Mutating a minibinder against a trimeric autotransporter adhesin

The target was the trimeric autotransporter adhesin YadA-like head domain-containing protein of Paraburkholderia acidicola, possibly just one domain of it: MGFRALAARQGAVAIGYQARASGDPTVAIGDNAVASGDYAVALGASASASGENAVALGAGSIADRPNSVSIGSPGRERRLANLAPGVMPGDAVNLSQLEAVRHEIGDVAHRAYSGVAMSMAMTGAYLPSLNPGEVAAGVGVGGFSGYGAIALNVKGLASNGSLGWGAGVSTTGSVVGFNFGAGWKW

The starting binder had 93 residues: DHHHKEINVSASVEVDVDPDGALGIIADNIGAIKEMAKILESGYDNLELLAERFKARAKELKENEDDLSSKAAAAMFEQMAEQVEEQEKKQES

Predicted starting complex, target first:
């Protein structure tokens, strides 16, 4: 329907001035809309669907990839609004789902960087060399990627000089870490 | 040639806490740290017995599943037992 509209095949629909539906089957609706791919749909003025089983939706949209839906063209993109969160593997996801993933990544980064800061605080607690039977304690601070930590370390050397041990506690305020280590010779 | 051998074992655990609870968790676990040192001092020359002592203590602590401090301490004792067992296996090769 429309002046110079062309529905070239039995399964074609063309509506609008110079709309062209030349695939089989196809739909072209809009002024100068072109649906040339088989099973293609071009909906909107100057929309162009040349890919097989492609949908060009909206004025000026270009769908030249097969088995796709295009809602715009380069430099003239559209948003897909009022999109429910995806739940099945074939669903699209919305921005709120991506922001939730970004938040989870931030939580992982927080824990990882806190762990590094606490490790640096423990390493920074310099303790003097020990004679057999002595114990030493020290305090350290550390920082990494904007996270800060404090640590308290102790270490001891047994009276026989063969067994050494150490323990530490550190915190960023929201994470607490403990460690214990020992080593000996015989 | 006894002084050519050495052992190193370690454990580490971290927990997430509310800022209000950090000192409590630290205080609750100081006893576990002291106990680990005592177990080492009394038995480090017998790796099999040392591992058994750490395992036994970890098992006792696991019986308190609702206490975060006990779970952290149990993990520390369990890691120590595992490290000692690995060192025992290395001494056999």
């Amino acid at each position: 329907m429309g002046f110079r509209a062309l529905a070239a095949r039995q399964g074609a629909v063309a509506i609008g001035y110079q709309a062209r539906a030349s695939g089989d089957p196809t739909v072209a609706i809009g002024d100068n809309a072109v649906a040339s791919g088989d099973y293609a749909v071009a909906l909107g003025a100057s929309a162009s669907a040349s890919g097989e089983n492609a949908v060009a939706l909206g004025a000026g949209s270009i769908a030249d990839r097969p088995n796709s839906v295009s809602i715009g063209s380069p430099g003239r993109e559209r948003r897909l609004a009022n999109l429910a969160p995806g739940v099945m593997p074939g669903d699209a996801v919305n921005l709120s789902q991506l922001e939730a993933v970004r938040h989870e990544i931030g939580d992982v980064a927080h824990r990882a960087y806190s762990g590094v800061a606490m490790s640096m605080a423990m390493t920074g607690a310099y303790l003097p060399s020990l004679n057999p039977g002595e114990v030493a304690a020290g305090v350290g601070v550390g920082g990494f990627s904007g996270y800060g930590a404090i640590a308290l370390n102790v270490k001891g050397l047994a009276s026989n000089g063969s067994l050494g041990w150490g323990a530490g506690v550190s915190t960023t305020g929201s994470v607490v870490g403990f460690n214990f280590g020992a080593g000996w010779k015989w | 040639d006894h002084h050519h051998k050495e052992i190193n074992v370690s454990a580490s655990v971290e927990v997430d806490v509310d800022p209000d609870g950090a000192l409590g968790i630290i205080a609750d676990n100081i006893g576990a740290i002291k106990e680990m040192a005592k177990i080492l001092e009394s038995g480090y020359d017998n790796l099999e017995l040392l591992a058994e002592r750490f395992k036994a203590r970890a098992k006792e602590l696991k019986e308190n599943e609702d206490d975060l401090s006990s779970k952290a301490a149990a993990a520390m004792f369990e890691q120590m037992a595992e490290q000692v067992e690995e060192q025992e296996k290395k001494q056999e090769s």

The site was a largely hydrophobic β-sheet. The binder's first strand paired with target residues S174 to W184 through backbone hydrogen bonds, while its helices covered the target's F178, F180 and W184. Below, residues numbered above 100 belong to the target and the rest to the binder. All structures and binding effects here were computed, not measured.

1. E6K+M76W+Q91V was applied to the starting design, where M76 lay against target F178, N179 and F180, Q91 met W186, and E6 only grazed the target. The variant was predicted to be a far weaker binder and was dropped. It could not be placed reliably on the target, so no contacts explain the loss.

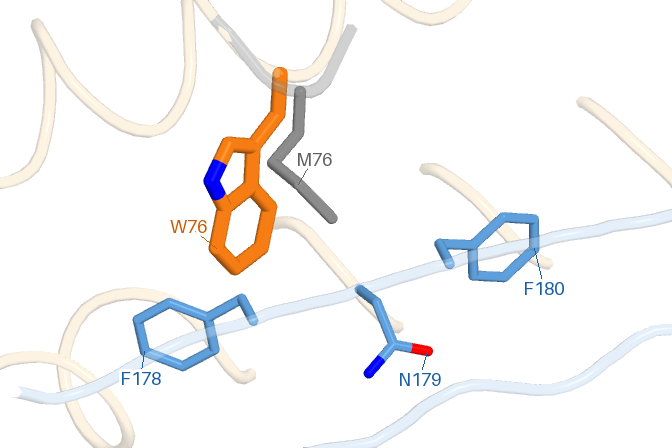
M76W, overlaid on the earlier pose near F178, N179 and F180, with the old side chain gray, the new one orange and target residues blue. In every panel, a dashed line is a polar contact in that particular model; the discussion ignores those that don't recur across predictions.

2. E14M changed a strand glutamate that rested on target V175. Predicted binding strength grew, and the variant became the current lead. M14 kept V175 and reached R111 and M118 on a target helix. A flexible nonpolar side chain probably suited this gap between sheet and helix better than a carboxylate, which is costly to bury.

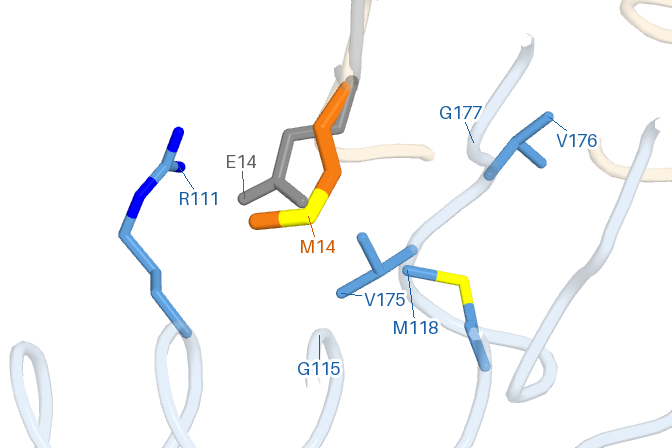
E14M among target R111, G115, M118 and V175.

3. E6Q+V17T+I25M+L47V altered the residues touching target K185 (E6), S174 and V176 (V17), F178 (I25) and W184 (L47). Versus the current lead, it was predicted to bind worse and was set aside. M25 still met F178, but Q6 left K185, T17 kept only its backbone bond to S174, and V47 lost W184. Reduced hydrophobic coverage was a plausible cause.

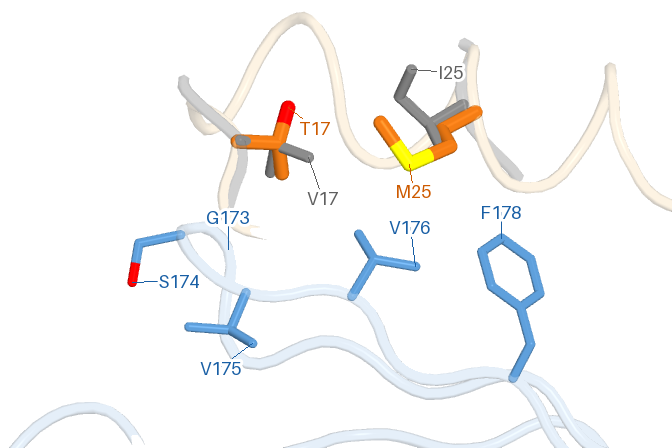
V17T+I25M near target S174, V176 and F178.

4. I7V+I26M+N29L changed I7, which lay on target W184 and W186, and two first-helix residues, I26 on V169 and V176 and N29 on F178. The computed effect on binding was favorable, making this the current lead. V7 and L29 kept the same partners, while M26 added S170 and T171. Methionine's reach and a nonpolar neighbor for F178 may both have helped, though neither was tested alone.

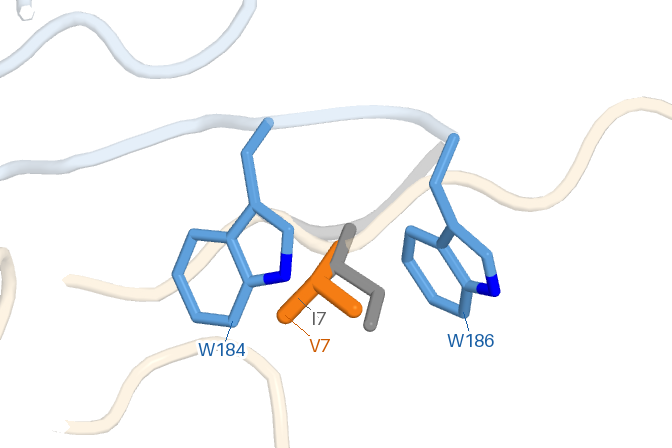
I7V beside target W184 and W186.

5. A11G+I30L+I33A+D45E came next. A11 paired with the backbone of target F180, I30 touched L152, I33 touched W165, A167 and F178, and loop residue D45 had no steady partner. The variant was modelled as a stronger binder and became the current lead. G11 kept the pairing, L30 added V169, A33 sat on F178 and F180, and E45 stayed free. Binder M36 also gained F178, so a smaller residue 33 perhaps let the helix settle onto the aromatic rings.

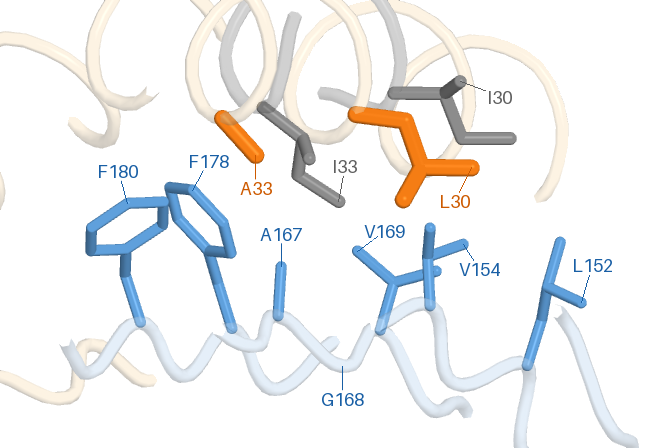
I30L+I33A facing target L152, V169, F178 and F180.

6. S12Q+A22I+M36Y+A37G replaced the lightly engaged S12 and A22, along with M36 on target F178 and F180 and A37 on W165. Predicted binding strength shrank sharply, and the lead stood. Q12 and I22 gained contacts, and Y36 hydrogen-bonded to the backbone of G181 and A182, but it left F178, and G37 nearly lost W165. The additions apparently could not offset poorer packing along the helix.

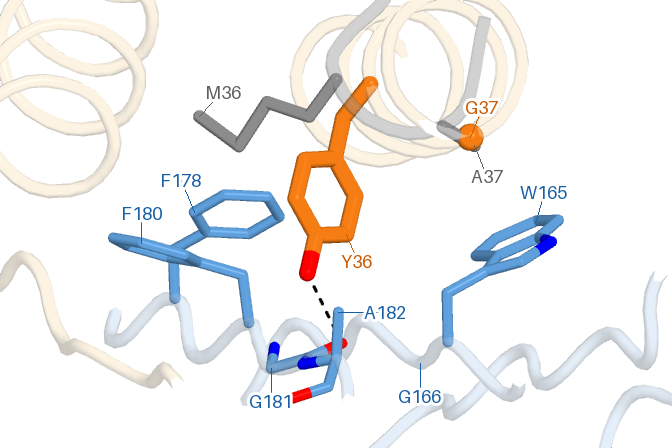
M36Y+A37G near target W165, F178, F180 and G181.

7. V17I+P19F+E41M involved V17, beside target S174 to V176, and first-helix residues P19 on G173 and E41 on L163. It was predicted to bind far worse than the current lead and was discarded. I17 kept its contacts, F19 added a backbone bond to G173, and M41 loosened from L163. These modest shifts hardly explain the loss, although proline may have stabilized the start of the helix.

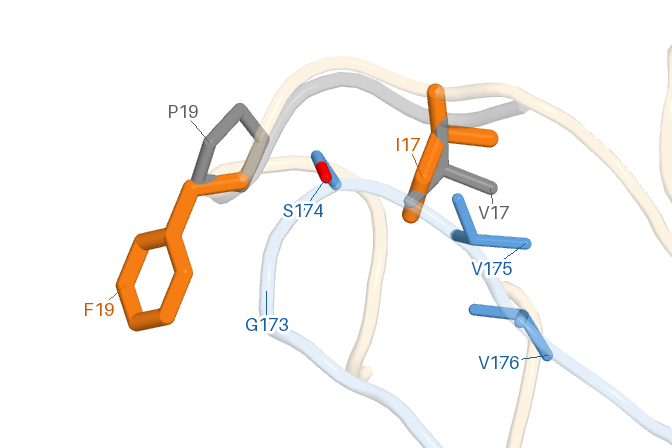
V17I+P19F along target G173 to V176.

8. L30M changed a helix leucine lying on target L152 and V169. The computed effect on binding was roughly null, so L30 stayed. M30 kept both partners and added V154, suggesting that this hydrophobic patch accepted either side chain without rewarding the extra reach.

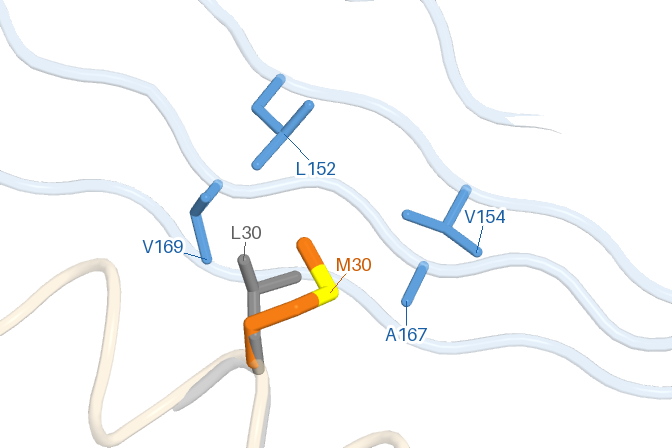
L30M against target L152, V154 and V169.

9. S12D+V13M+D16M+L29N fell mostly on the strand. S12 skimmed target F178 and N179, V13 paired with the backbone of F178, D16 formed a salt bridge with R111, and helix residue L29 covered F178. The variant was predicted to be a much weaker binder and was dropped. D12 met N179 and M13 stayed paired, but M16 traded the salt bridge for contact with H110 and V175. That trade, and the return of polar N29 beside F178, were likely costs.

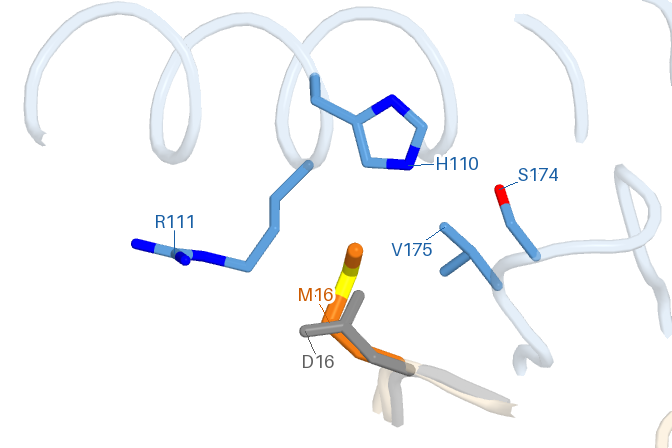
D16M near target H110, R111 and V175.

10. A22Y+M36Y+L47F put aromatic rings where A22 had brushed the target's turn around G173, M36 had covered F178 and F180, and L47 had met W184. Modelled binding strength shrank, and the lead was retained. Y22 engaged T171 and G173, and F47 added W186. Y36 again made hydrogen bonds to the target's backbone but left F178, while binder A33 and L40 lost F180. The added bulk may have unseated the helix.

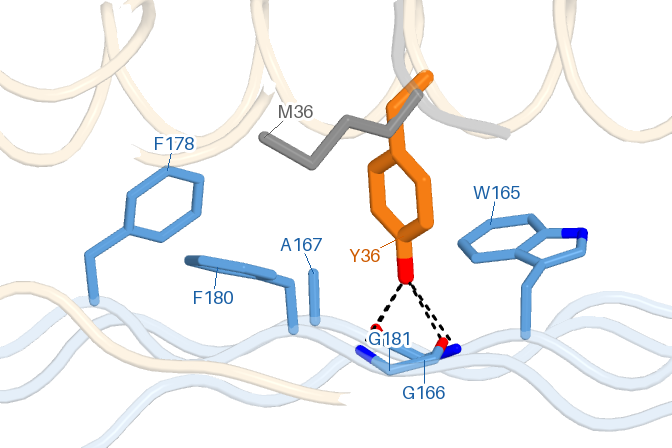
M36Y beside target G166, F178, F180 and G181.

11. H3D+M14D+Y44W changed H3, loosely near target W186; M14, on R111, G115, M118 and V175; and Y44, which hydrogen-bonded to N160 and lay on L163 and W184. It was expected to bind far worse than the current lead and was rejected. D3 stayed peripheral, D14 only grazed R111 and V175, and W44 kept its packing without the hydrogen bond. As in step 2, an acid seemed a poor match for position 14, though it cannot take all the blame.

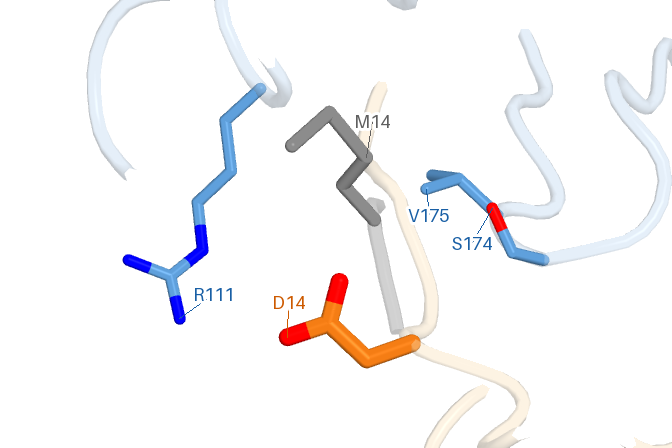
M14D near target R111, S174 and V175, with the earlier binder overlaid on the new pose.

12. V7M+N8E+P19N+A32M altered V7 on target W184 and W186, the scarcely engaged N8, P19 on G173, and A32 on F178. The predicted effect on binding was unfavorable, so none was kept. M7 and E8 changed little, but N19 loosened from G173 and M32 had no steady partner. Compact residues probably fitted those two helix positions better.

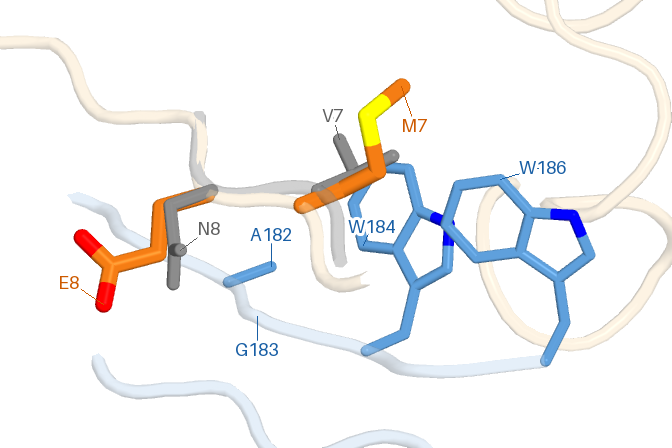
V7M+N8E alongside target A182, G183, W184 and W186.

13. D18E+A33L+M36V+L50M changed D18, on the fringe of target G173; A33 and M36, both on F178 and F180; and L50, on W184. The variant was modelled as a far weaker binder and was discarded. E18 and M50 kept the same neighbors, L33 added A167, and V36 lost F178. In keeping with step 5, bulk at position 33 may have disturbed the helix's fit against the sheet.

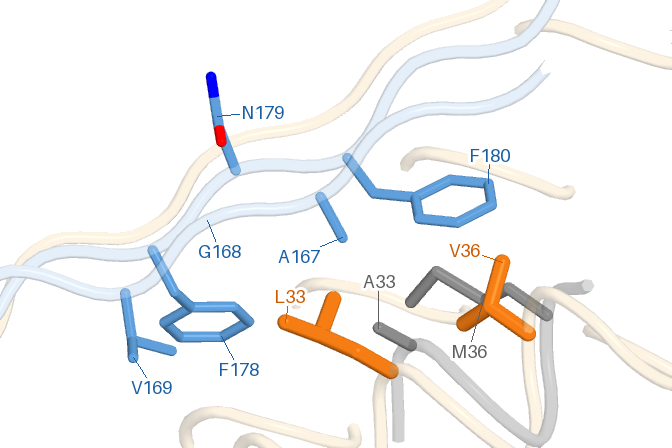
A33L+M36V over target A167, F178 and F180.

14. E6G removed a strand side chain that leaned on target K185. Predicted binding strength persisted at about the same level, and the lead kept E6. G6 made only glancing contact and binder Q91 lost W186, so these peripheral interactions probably contributed little.

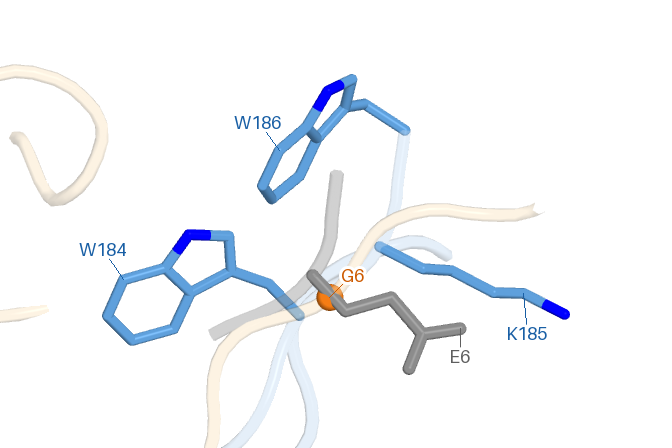
E6G beside target W184, K185 and W186.

15. V17L+L30Q+Y44K+M76L spanned the interface: V17 touched target S174 to V176, L30 touched L152 and V169, Y44 touched N160, L163 and W184, and M76 touched F178 to F180. It was predicted to bind far worse than the current lead and was dropped. No dependable bound structure emerged, so a penalty for placing polar Q30 and charged K44 on hydrophobic patches remained a guess.

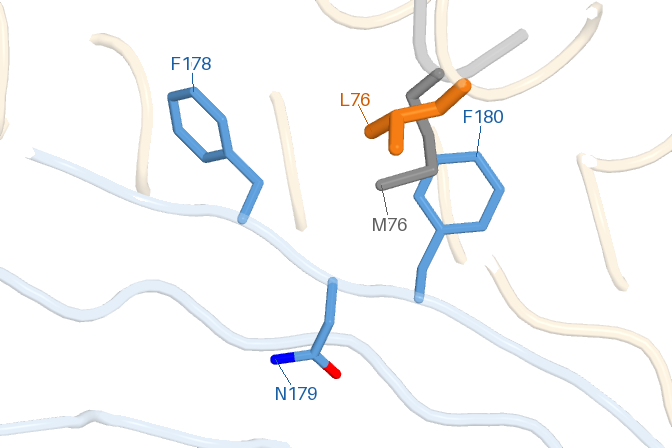
M76L with target F178, N179 and F180.

16. L29I+L30F+L47E replaced leucines on target F178 (L29), L152 and V169 (L30), and W184 (L47). The computed effect on binding was strongly unfavorable, leaving the lead unchanged. I29 kept F178, F30 exchanged both partners for V154, and E47 largely withdrew from W184. A rigid ring may have fitted less well than leucine or methionine, and a charge probably made a poor cover for tryptophan.

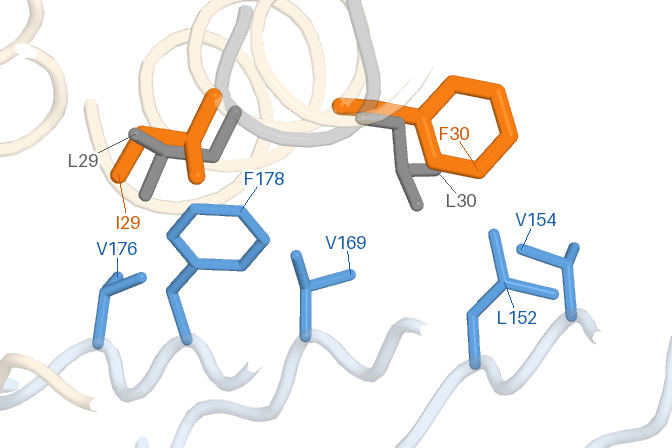
L29I+L30F near target L152, V154, V169 and F178.

17. V15L enlarged a strand residue whose backbone paired with target V176. The variant was predicted to be about as effective a binder, and V15 stayed. L15 kept the pairing and added side-chain contact with V176, but binder I25 lost that same partner, so the changes may have cancelled.

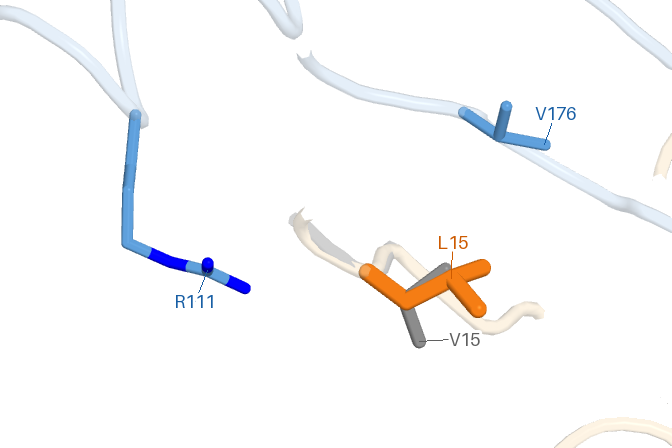
V15L near target R111 and V176.

The best design came from step 5 and carried I7V+A11G+E14M+I26M+N29L+I30L+I33A+D45E. It had a confidently modelled interface and was predicted to bind far better than the start: DHHHKEVNVSGSVMVDVDPDGALGIMADLLGAAKEMAKILESGYENLELLAERFKARAKELKENEDDLSSKAAAAMFEQMAEQVEEQEKKQES

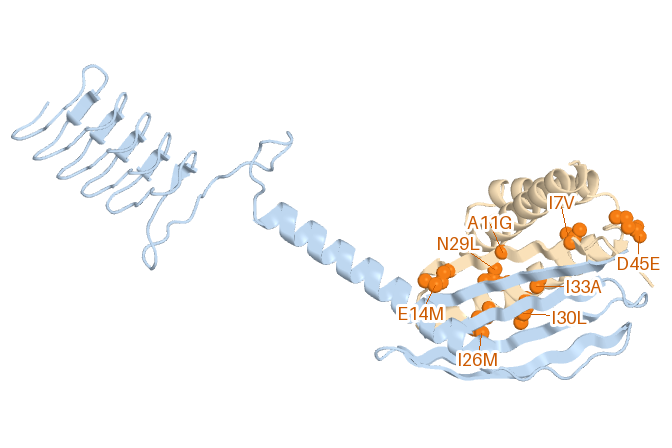
The final complex, with the target pale blue, the binder pale orange and the mutated side chains as orange spheres.

For this target, the predictions favored a binder whose backbone paired with the sheet at alternate positions from 7 to 17. The clearest side-chain preference, and the only gain isolated by a single mutation, was methionine at 14, bridging target V175 and the helix bearing R111 and M118. Grouped mutations also pointed to aspartate at 16 for the R111 salt bridge, proline at 19, and tyrosine at 44 for the N160 hydrogen bond.

Over the sheet, the predictions favored a closely fitted nonpolar surface: methionine at 26 and 36, leucine at 29, leucine or methionine at 30, alanine at 32, 33 and 37, and leucine at 47 against target W184. Positions 6 and 15 tolerated the single changes tried. The features to avoid, mostly inferred from combined mutations, were acids at 14 or 47, bulk at 33, and rings at 30 or 36. Extra contacts alone did not reliably improve predicted binding, especially when coverage of target F178 or F180 was given up for them.